# Editing a nanobody against an HTH hxlR-type protein

The target is an HTH hxlR-type domain-containing protein from Sphingomonadaceae.

Target sequence: MSPSDRAFSSGVTTPRDPLGLLEGRWILQILLRLKDNDLRFSDLRAALPAISANVLAQRMRDLEAAGLVRRLYLPPPAASQVYALAPSADSLRPALEYLAHWRARHRARAHQEPA

Starting nanobody, numbered sequentially along the chain: ELQLVESGGGLVQAGGSLTVSCAASGFTFRIGVKHWSRQAPGKERELVATILGNGRTFYADTVKGRFTISRDNAKNTLYLQMNSLKPEDTAMYYCARPNQRGDTGKYWGQGTQVTVSG

Modelled complex:
């Protein structure tokens, strides 16, 4: 490792860390819902009732811009728009599965071990 | 690679019933929207039933009340139960999932023929 490997970076823009895409409020909760289902905006709001419509809409735009989520228009009879994980997010799916398992087990322990 | 194989078609008398099924091989059939479409000779493909990932269903007016879409995620299989069949239901039936555009035109299955005789 050479001494020149050190970043000089406090005033220099570095390439965006892709983990930063996952750190926004509600991002993981949205992705965990979409890993199993293509959902309408209203379905996401119902599944995540604490998030406001405006914040959810912004998060969906951010996820689309990052290439993690895509929109599909479903023609009649459904005649609705759904969100799905984008194909480029398939490599993220195993991590989302692990997080879903961890979250489920953590909630079960909290339920069975009252304070 | 995802492969879709429709089956269960055949000849049936008007007023009869038939269930067609669609088996998928591949990693992620359970995930997402699924639908059935049909195409009669000389006609455009018609989307007849859709099931969303959360289980909500939608039907074309021409089949509502007679057809039921369902799925069995453990078997990676989509079903269409067709009751009170009419000669107008004669068509090649295809299962599908939406592509990036959400249309019916880009699926791998060869379809299954349903023929309803008067």
């Amino acid at each position: 490792m050479s001494p020149s490997d050190r970043a000089f970076s406090s005033g220099v823009t570095t390439p965006r860390d892709p983990l930063g895409l996952l750190e926004g409020r509600w991002i993981l909760q949205i992705l965990l819902r979409l890993k199993d289902n293509d959902l309408r905006f209203s379905d996401l709001r119902a599944a995540l009732p604490a998030i406001s419509a405006n914040v959810l809409a912004q998060r969906m735009r951010d996820l689309e811009a990052a290439g993690l989520v895509r929109r599909l228009y479903l023609p009649p009879p459904a005649a609705s728009q759904v969100y799905a994980l984008a194909p480029s997010a398939d490599s993220l799916r195993p991590a989302l599965e692990y997080l879903a398992h961890w979250r489920a087990r953590h909630r079960a322990r909290a339920h069975q071990e009252p304070a | 690679e995802l492969q879709l194989v429709e089956s269960g078609g055949g000849l049936v008398q008007a007023g009869g019933s038939l269930t067609v099924s669609c088996a998928a091989s591949g990693f992620t059939f359970r995930i997402g929207v699924k639908h059935w479409s049909r195409q009669a000779p000389g006609k455009e493909r018609e989307l007849v039933a859709t099931i969303l990932g959360n289980g909500r269903t939608f039907y074309a007016d021409t089949v509502k009340g007679r057809f039921t879409i369902s799925r069995d995620n453990a078997k990676n299989t989509l079903y269409l139960q067709m009751n009170s069949l009419k000669p107008e239901d004669t068509a090649m039936y295809y299962c599908a999932r939406p592509n990036q555009r959400g249309d019916t035109g880009k699926y791998w299955g060869q379809g299954t023929q349903v023929t309803v005789s008067g």

All structures and outcomes here are computed predictions, and none has been tested in the lab.

## The binder's CDR2 and CDR3 loops

Q: Round 1 edits the binder from F to V at position 58, where the ring rests on target P77 and A78. Is predicted binding diminished in this variant?

A: Yes, it is predicted to be diminished, so the starting design remains the reference, the best design so far. The variant has no reliable pose. Valine is probably too short to cover this target loop as the ring does.

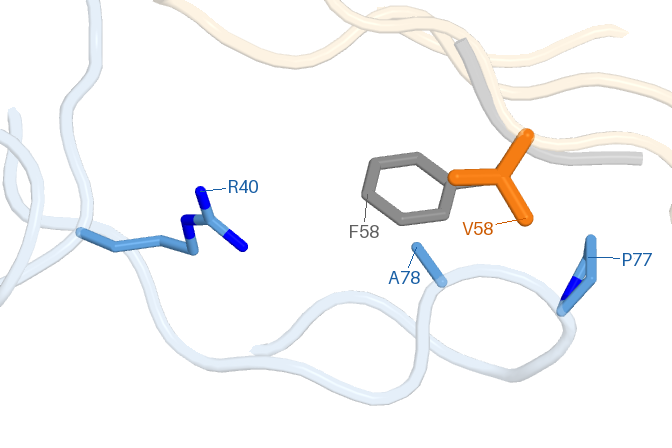
F to V at position 58 near target R40, P77 and A78, with the old side chain gray, the new one orange and target residues blue. Each close-up shows one of several predicted models, with close polar atoms joined by dashes; some don't hold up in repeat predictions, and the text doesn't count them.

Q: In round 2, suppose Q to F at position 100 were present, replacing a glutamine that lies against target R70. Would the modelled nanobody become a poorer binder?

A: Yes, a poorer one by prediction, and the edit is dropped. No convincing complex emerges, so contacts cannot explain why phenylalanine fits badly.

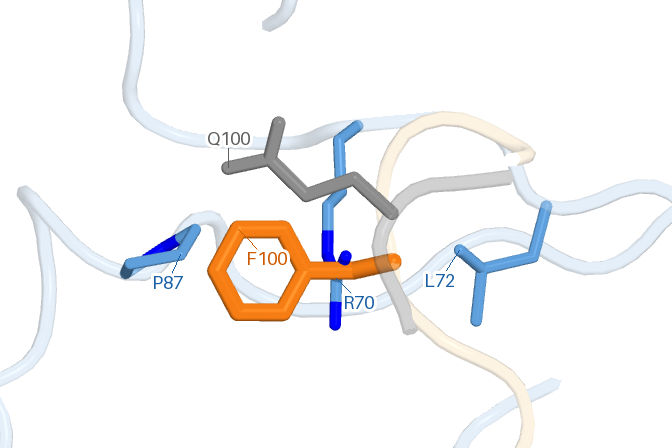
Q to F at position 100, laid onto the earlier pose, with target R70, L72 and P87.

Q: Round 3 introduces N to K at position 54 and R to I at position 101. Binder N54 grazes target N37, L39 and D43, while binder R101 grazes target L72. What would happen to predicted binding?

A: It would probably weaken, and neither edit is kept. The binder's computed placement is uncertain, and either edit could be responsible.

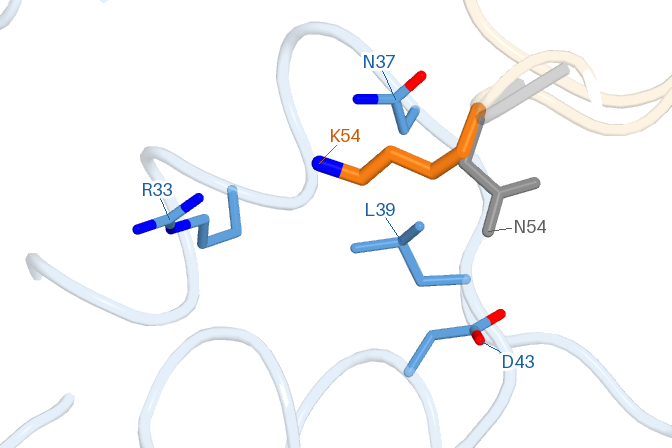
N to K at position 54, laid onto the earlier pose, with target R33, N37, L39 and D43.

Q: Binder G53 lightly touches target N37 and D38, and binder Q100 meets target R70. So if round 4 introduces G to F at position 53 and Q to S at position 100, does predicted binding go down?

A: Yes, it drops in the prediction, and the reference stands. There is no dependable pose to inspect. A ring may crowd the space beside the target loop, though shortening binder residue 100 could also matter.

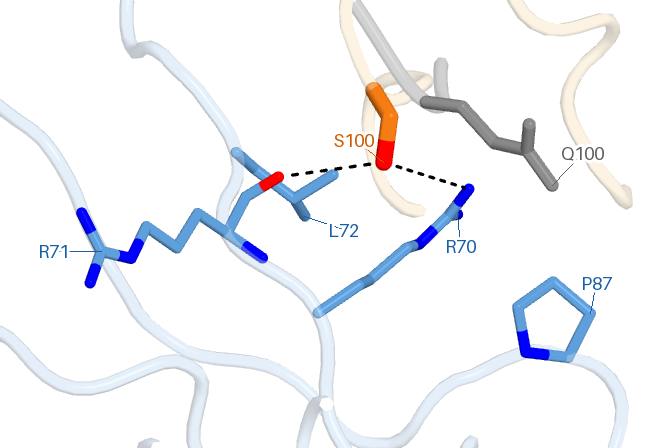
Q to S at position 100, with target R70, R71, L72 and P87.

Q: Round 5 pairs F to Y at position 58 with Q to Y at position 100. Binder F58 covers target P77 and A78, and binder Q100 leans on target R70. If these edits were made, would predicted binding suffer?

A: No, it is expected to hold steady, and the reference is unchanged. Both tyrosines preserve the old packing and add hydrogen bonds, binder Y58 to target R40 and binder Y100 to target D38. Such bonds may only repay the cost of taking polar groups out of water.

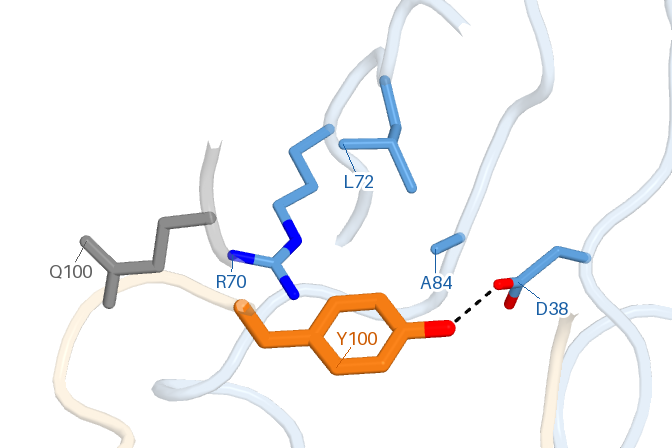
Q to Y at position 100, with the old binder laid onto the new pose beside target D38, R70, L72 and A84.

## CDR1 and its neighboring loops

Q: Round 6 makes V to W at position 33 and G to F at position 102. Binder V33 nestles against target D38 and L74, and binder G102 skims target L72. What does the pair do to predicted binding?

A: It weakens predicted binding and is discarded. The variant cannot be placed with confidence. Large rings may overfill a close fit, but their separate effects are unknown.

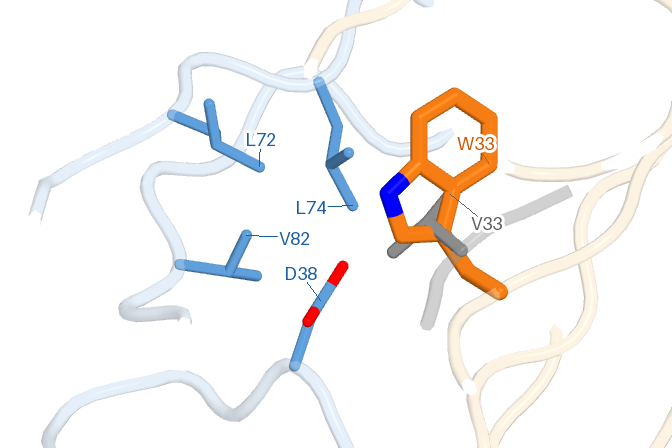
V to W at position 33, with target D38, L72, L74 and V82.

Q: Round 7 combines I to R at position 31 with Q to L at position 100. Binder I31 only brushes target K35, D36 and R93, while binder Q100 rests on target R70. Is predicted binding diminished?

A: No, it is predicted to be enhanced, and this variant becomes the reference. Binder R31 and target D36 hydrogen-bond backbone to backbone, binder L100 settles on target L72, and binder R30 gains a salt bridge to target D36. Positive charge near an aspartate and leucine against leucine are both plausible benefits, so neither edit gets sole credit.

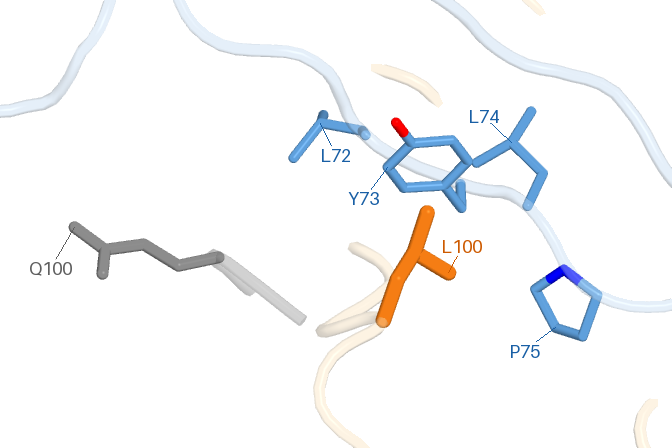
Q to L at position 100, with the old binder laid onto the new pose beside target L72, Y73, L74 and P75.

Q: In round 8, suppose F to Y at position 58 and R to G at position 101 were present. Binder F58 sits on target P77 and A78, and binder R101 has no lasting contact. Would the modelled nanobody become a poorer binder?

A: No, it is predicted to be about as good as before, and the reference stays. Binder Y58 keeps the ring's contacts, binder G101 just reaches target R70 and P87, and binder P98 shifts from target L74 to L72. Either aromatic ring seems adequate at position 58.

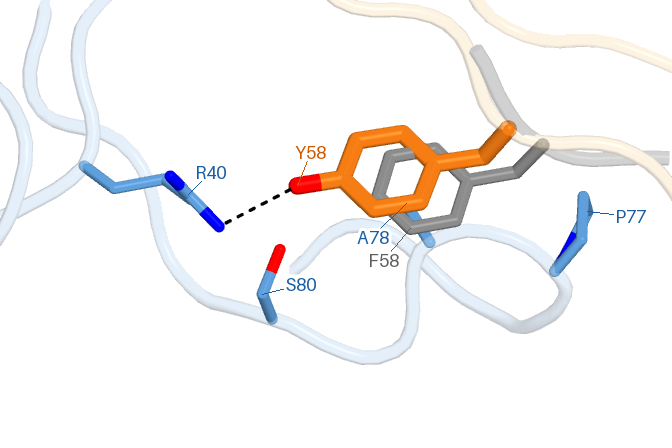
F to Y at position 58, with target R40, P77, A78 and S80.

## Along the target's D36 to D43 stretch

Q: Round 9 introduces N to L at position 54 and T to R at position 104. Binder N54 hydrogen-bonds to target D43, while binder T104 makes no consistent contact. What would happen to predicted binding?

A: It would likely improve, and both edits enter the reference. Binder L54 lies against target L39 and D43, while binder R104 finds no steady partner. Binder P98 gains contact with target L72, and binder R30 loses its salt bridge to target D36. Covering the nonpolar target L39 may outweigh the lost polar contacts, although the leucine's effect is not isolated.

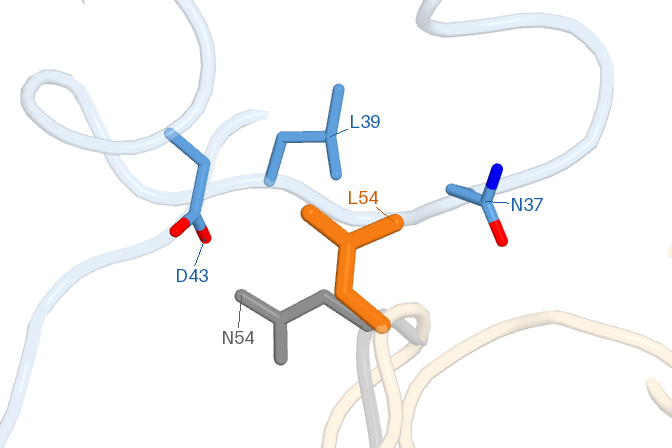
N to L at position 54, with target N37, L39 and D43.

Q: Round 10 pairs T to E at position 50 with L to V at position 54. Binder T50 contacts target A78, and binder L54 covers target L39 and D43. If these edits were made, would predicted binding suffer?

A: Yes, predicted binding would suffer greatly, and both are dropped. No trustworthy pose remains. Glutamate may put a charge against a nonpolar patch, and valine may lack leucine's reach.

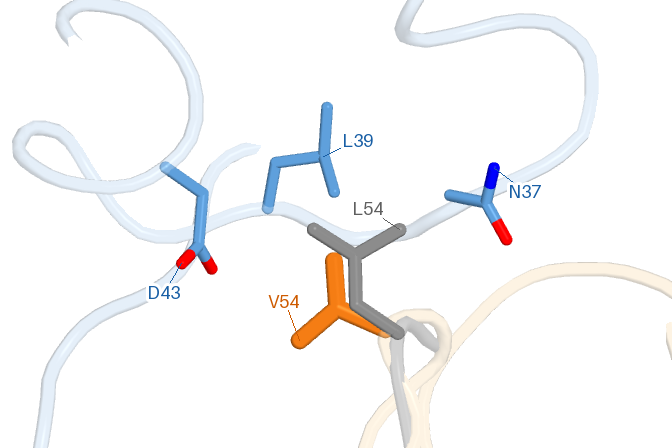
L to V at position 54, laid onto the earlier pose, with target N37, L39 and D43.

Q: Round 11 makes R to E at position 31 and G to L at position 32. Binder R31 now presses against target D36 in a salt bridge, and binder G32 skims target D36 and D38. What does the pair do to predicted binding?

A: It sharply weakens predicted binding, so the reference stands. The complex is too uncertain to read contacts from. Glutamate could repel the target's aspartates, and leucine may not fit where glycine does.

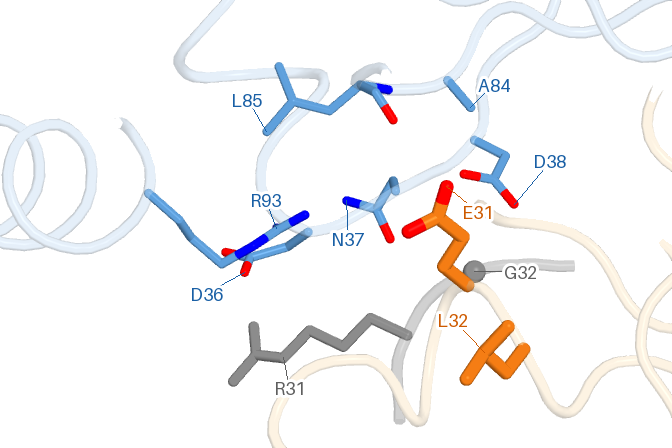
R to E at position 31 and G to L at position 32, laid onto the earlier pose, with target D36, N37, D38, A84, L85 and R93.

Q: Round 12 edits G to S at position 53, where the binder has only glancing contact with target N37 and D38. Is predicted binding diminished in this variant?

A: No, predicted binding is enhanced, and the serine joins the reference. It fits against target N37 and hydrogen-bonds to the backbone of target D38. This lone edit earns the credit, probably because a small polar side chain fills the gap without crowding it.

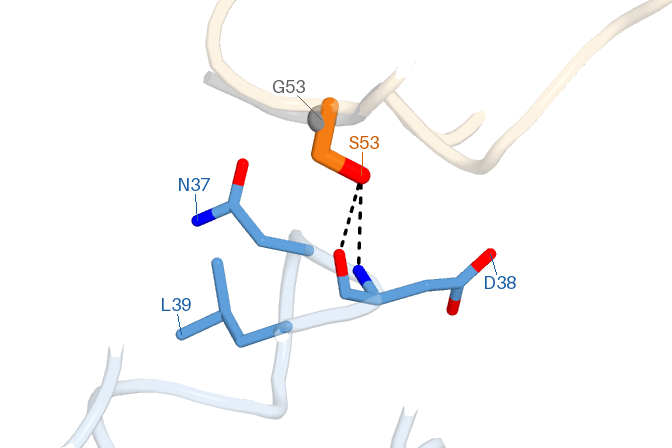
G to S at position 53, with target N37, D38 and L39.

## CDR3 and the target's R70 to L74 strand

Q: In round 13, suppose N to D at position 99 were present, replacing an asparagine that hardly reaches target L72. Would the modelled nanobody become a poorer binder?

A: No, about as good as before by prediction, and the edit is not kept. Binder D99 has the same faint contact with target L72, suggesting that the added charge has little to interact with.

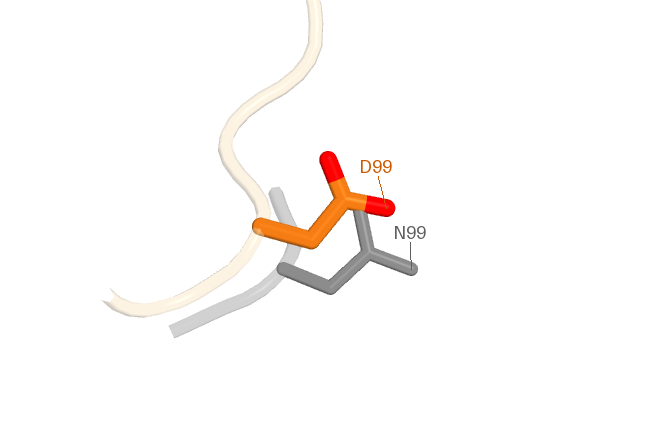
N to D at position 99, with no target residue close enough to draw.

Q: Round 14 introduces D to P at position 103 and K to L at position 106. Neither old residue touches the target consistently. What would happen to predicted binding?

A: It would likely improve, and the pair is carried into the reference. Binder P103 rests on target Y73, and their backbones hydrogen-bond. Binder L100 gains a backbone hydrogen bond to target R70, while binder L106 has no regular contact. Proline may stiffen CDR3 in a shape that matches the strand, though an indirect effect of the new leucine remains possible.

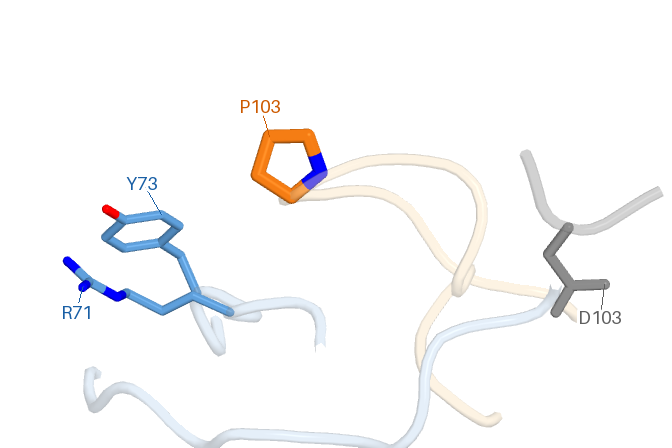
D to P at position 103, with the old binder laid onto the new pose beside target R71 and Y73.

## Around the target's charged side chains

Q: Binder R56 sits near the similarly charged target R40, and binder F58 covers target P77 and A78. So if round 15 introduces R to T at position 56 and F to Y at position 58, does predicted binding go down?

A: No, it holds steady in the prediction, and the reference is retained. Binder T56 grazes target R40, while binder Y58 hydrogen-bonds to it and keeps the ring's packing. Binder R30 slips off target D36. That loss may offset any relief from repulsion, or the neighboring arginines may cost little to begin with.

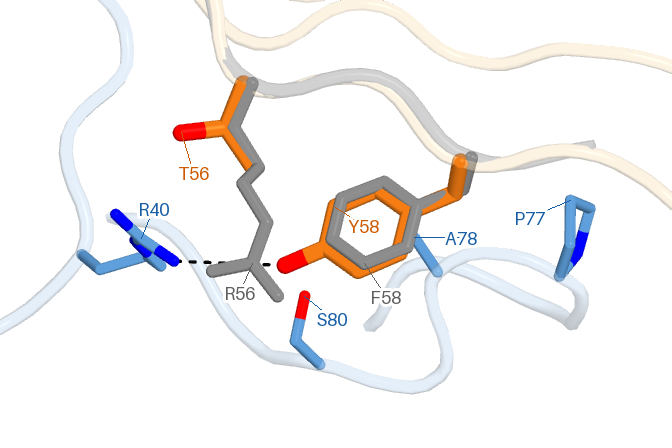
F to Y at position 58 and R to T at position 56, with target R40, P77, A78 and S80.

Q: Round 16 pairs L to N at position 54 with R to V at position 104. Binder L54 lies on target L39 and D43, and binder R104 now leans on target Y73. If these edits were made, would predicted binding suffer?

A: Yes, predicted binding would suffer badly, and neither is kept. Binder N54 regains its hydrogen bond to target D43, but binder V104 only brushes target R70. In CDR1, binder R30 moves away from target D36 and R93, and binder R31 loses its backbone bond to target D36. Giving up packing at the edited sites may unsettle the wider interface.

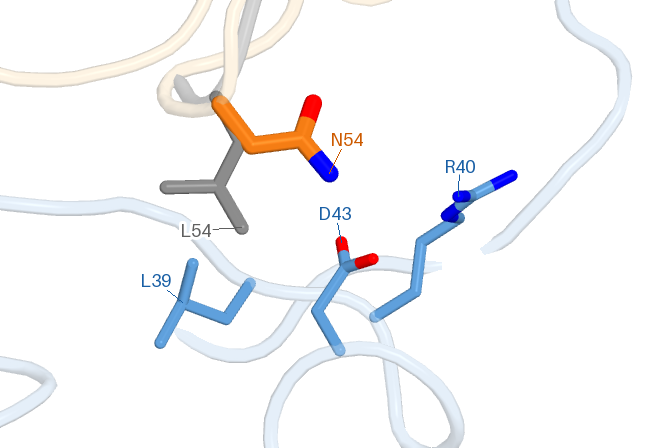
L to N at position 54, with target L39, R40 and D43.

Q: Round 17 makes R to L at position 30 and S to D at position 53. Binder R30 contacts target D36 and the like-charged R93, while binder S53 meets target N37 and bonds to the backbone of target D38. What does the pair do to predicted binding?

A: It greatly weakens predicted binding and is discarded. Binder L30 has no stable contact. Binder D53 keeps serine's interactions but brings negative charge beside target D38, which binder V33 stops packing against. Binder R31 trades its backbone bond with target D36 for packing and approaches the positive target R93. Charge repulsion and the missing arginine could both contribute.

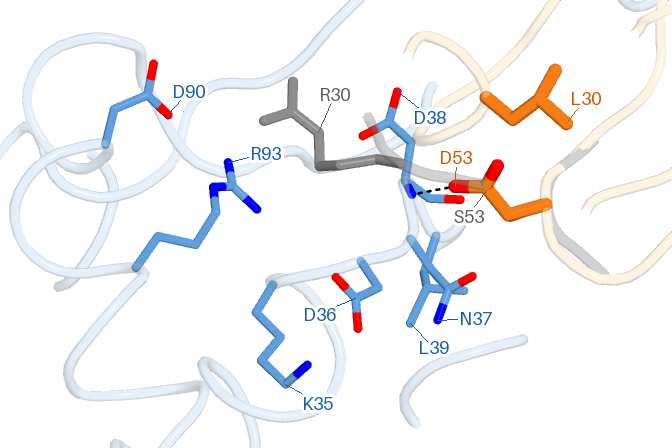
S to D at position 53 and R to L at position 30, with target K35, D36, N37, D38, L39, D90 and R93.

Q: Round 18 makes R to W at position 31 and R to E at position 101. Binder R31 shares a backbone hydrogen bond with target D36, and binder R101 now rests on target P87. What do these edits do to predicted binding?

A: They weaken predicted binding, and the reference stands. Binder W31 merely skims target D36 and N37, as binder E101 does target R70 and P87. Binder S53 gains packing with target D38, but binder R30 loses its own with target D36. A looser hold at either edited site could explain the decline.

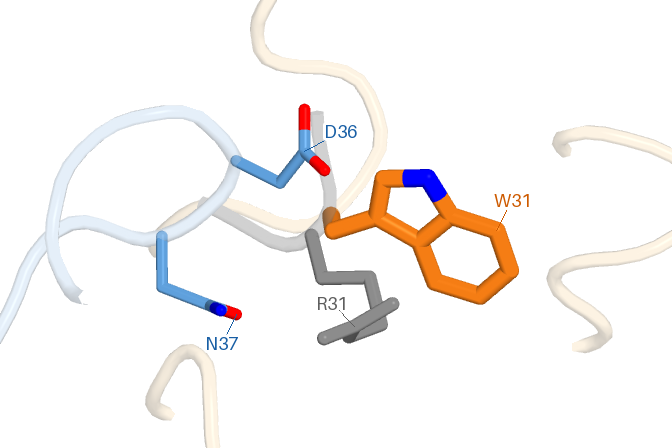
R to W at position 31, with target D36 and N37.

## The whole interface

The best design comes from round 14 and is predicted to bind far better than the start. It carries I to R at position 31, G to S at 53, N to L at 54, Q to L at 100, D to P at 103, T to R at 104 and K to L at 106, and its modelled interface is confident.

Final sequence: ELQLVESGGGLVQAGGSLTVSCAASGFTFRRGVKHWSRQAPGKERELVATILSLGRTFYADTVKGRFTISRDNAKNTLYLQMNSLKPEDTAMYYCARPNLRGPRGLYWGQGTQVTVSG

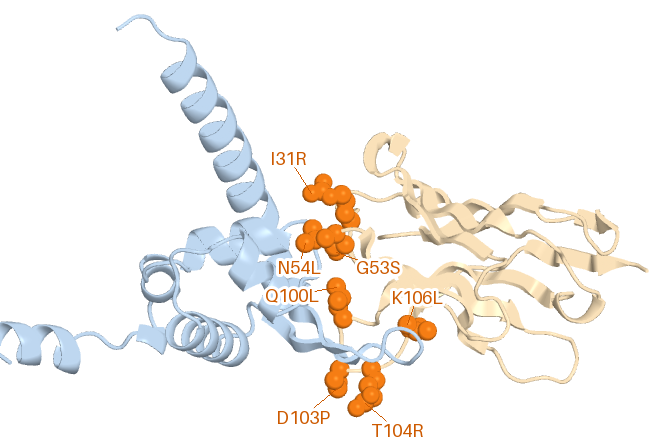
The final complex, with the target pale blue, the binder pale orange and side chains that differ from the start as orange spheres.

Along the target's D36 to D43 stretch, the predictions favor arginines at binder positions 30 and 31, a small uncharged hydrogen-bonding side chain at 53, and leucine at 54. Binder V33 spans target D38, L74 and V82. Of the retained edits, only the serine is shown to help on its own.

Along the target's strand, they favor binder L100 beside P98 to cover target L72, with binder P103 and R104 against target Y73 and backbone hydrogen bonds alongside. The target's P75 to A78 loop suits binder L47, T50 and an aromatic ring at position 58, either F or Y.

The predictions argue against valine at binder position 58 and phenylalanine at 100. Less certainly, because these edits come in pairs, they disfavor bulky residues at 32, 33, 53 and 102, acidic ones at 31, 50, 53 and 101, and replacing the leucine at 54. Overall, they favor close packing, hydrogen bonds to the target's backbone, and keeping negative charge away from target D36 and D38.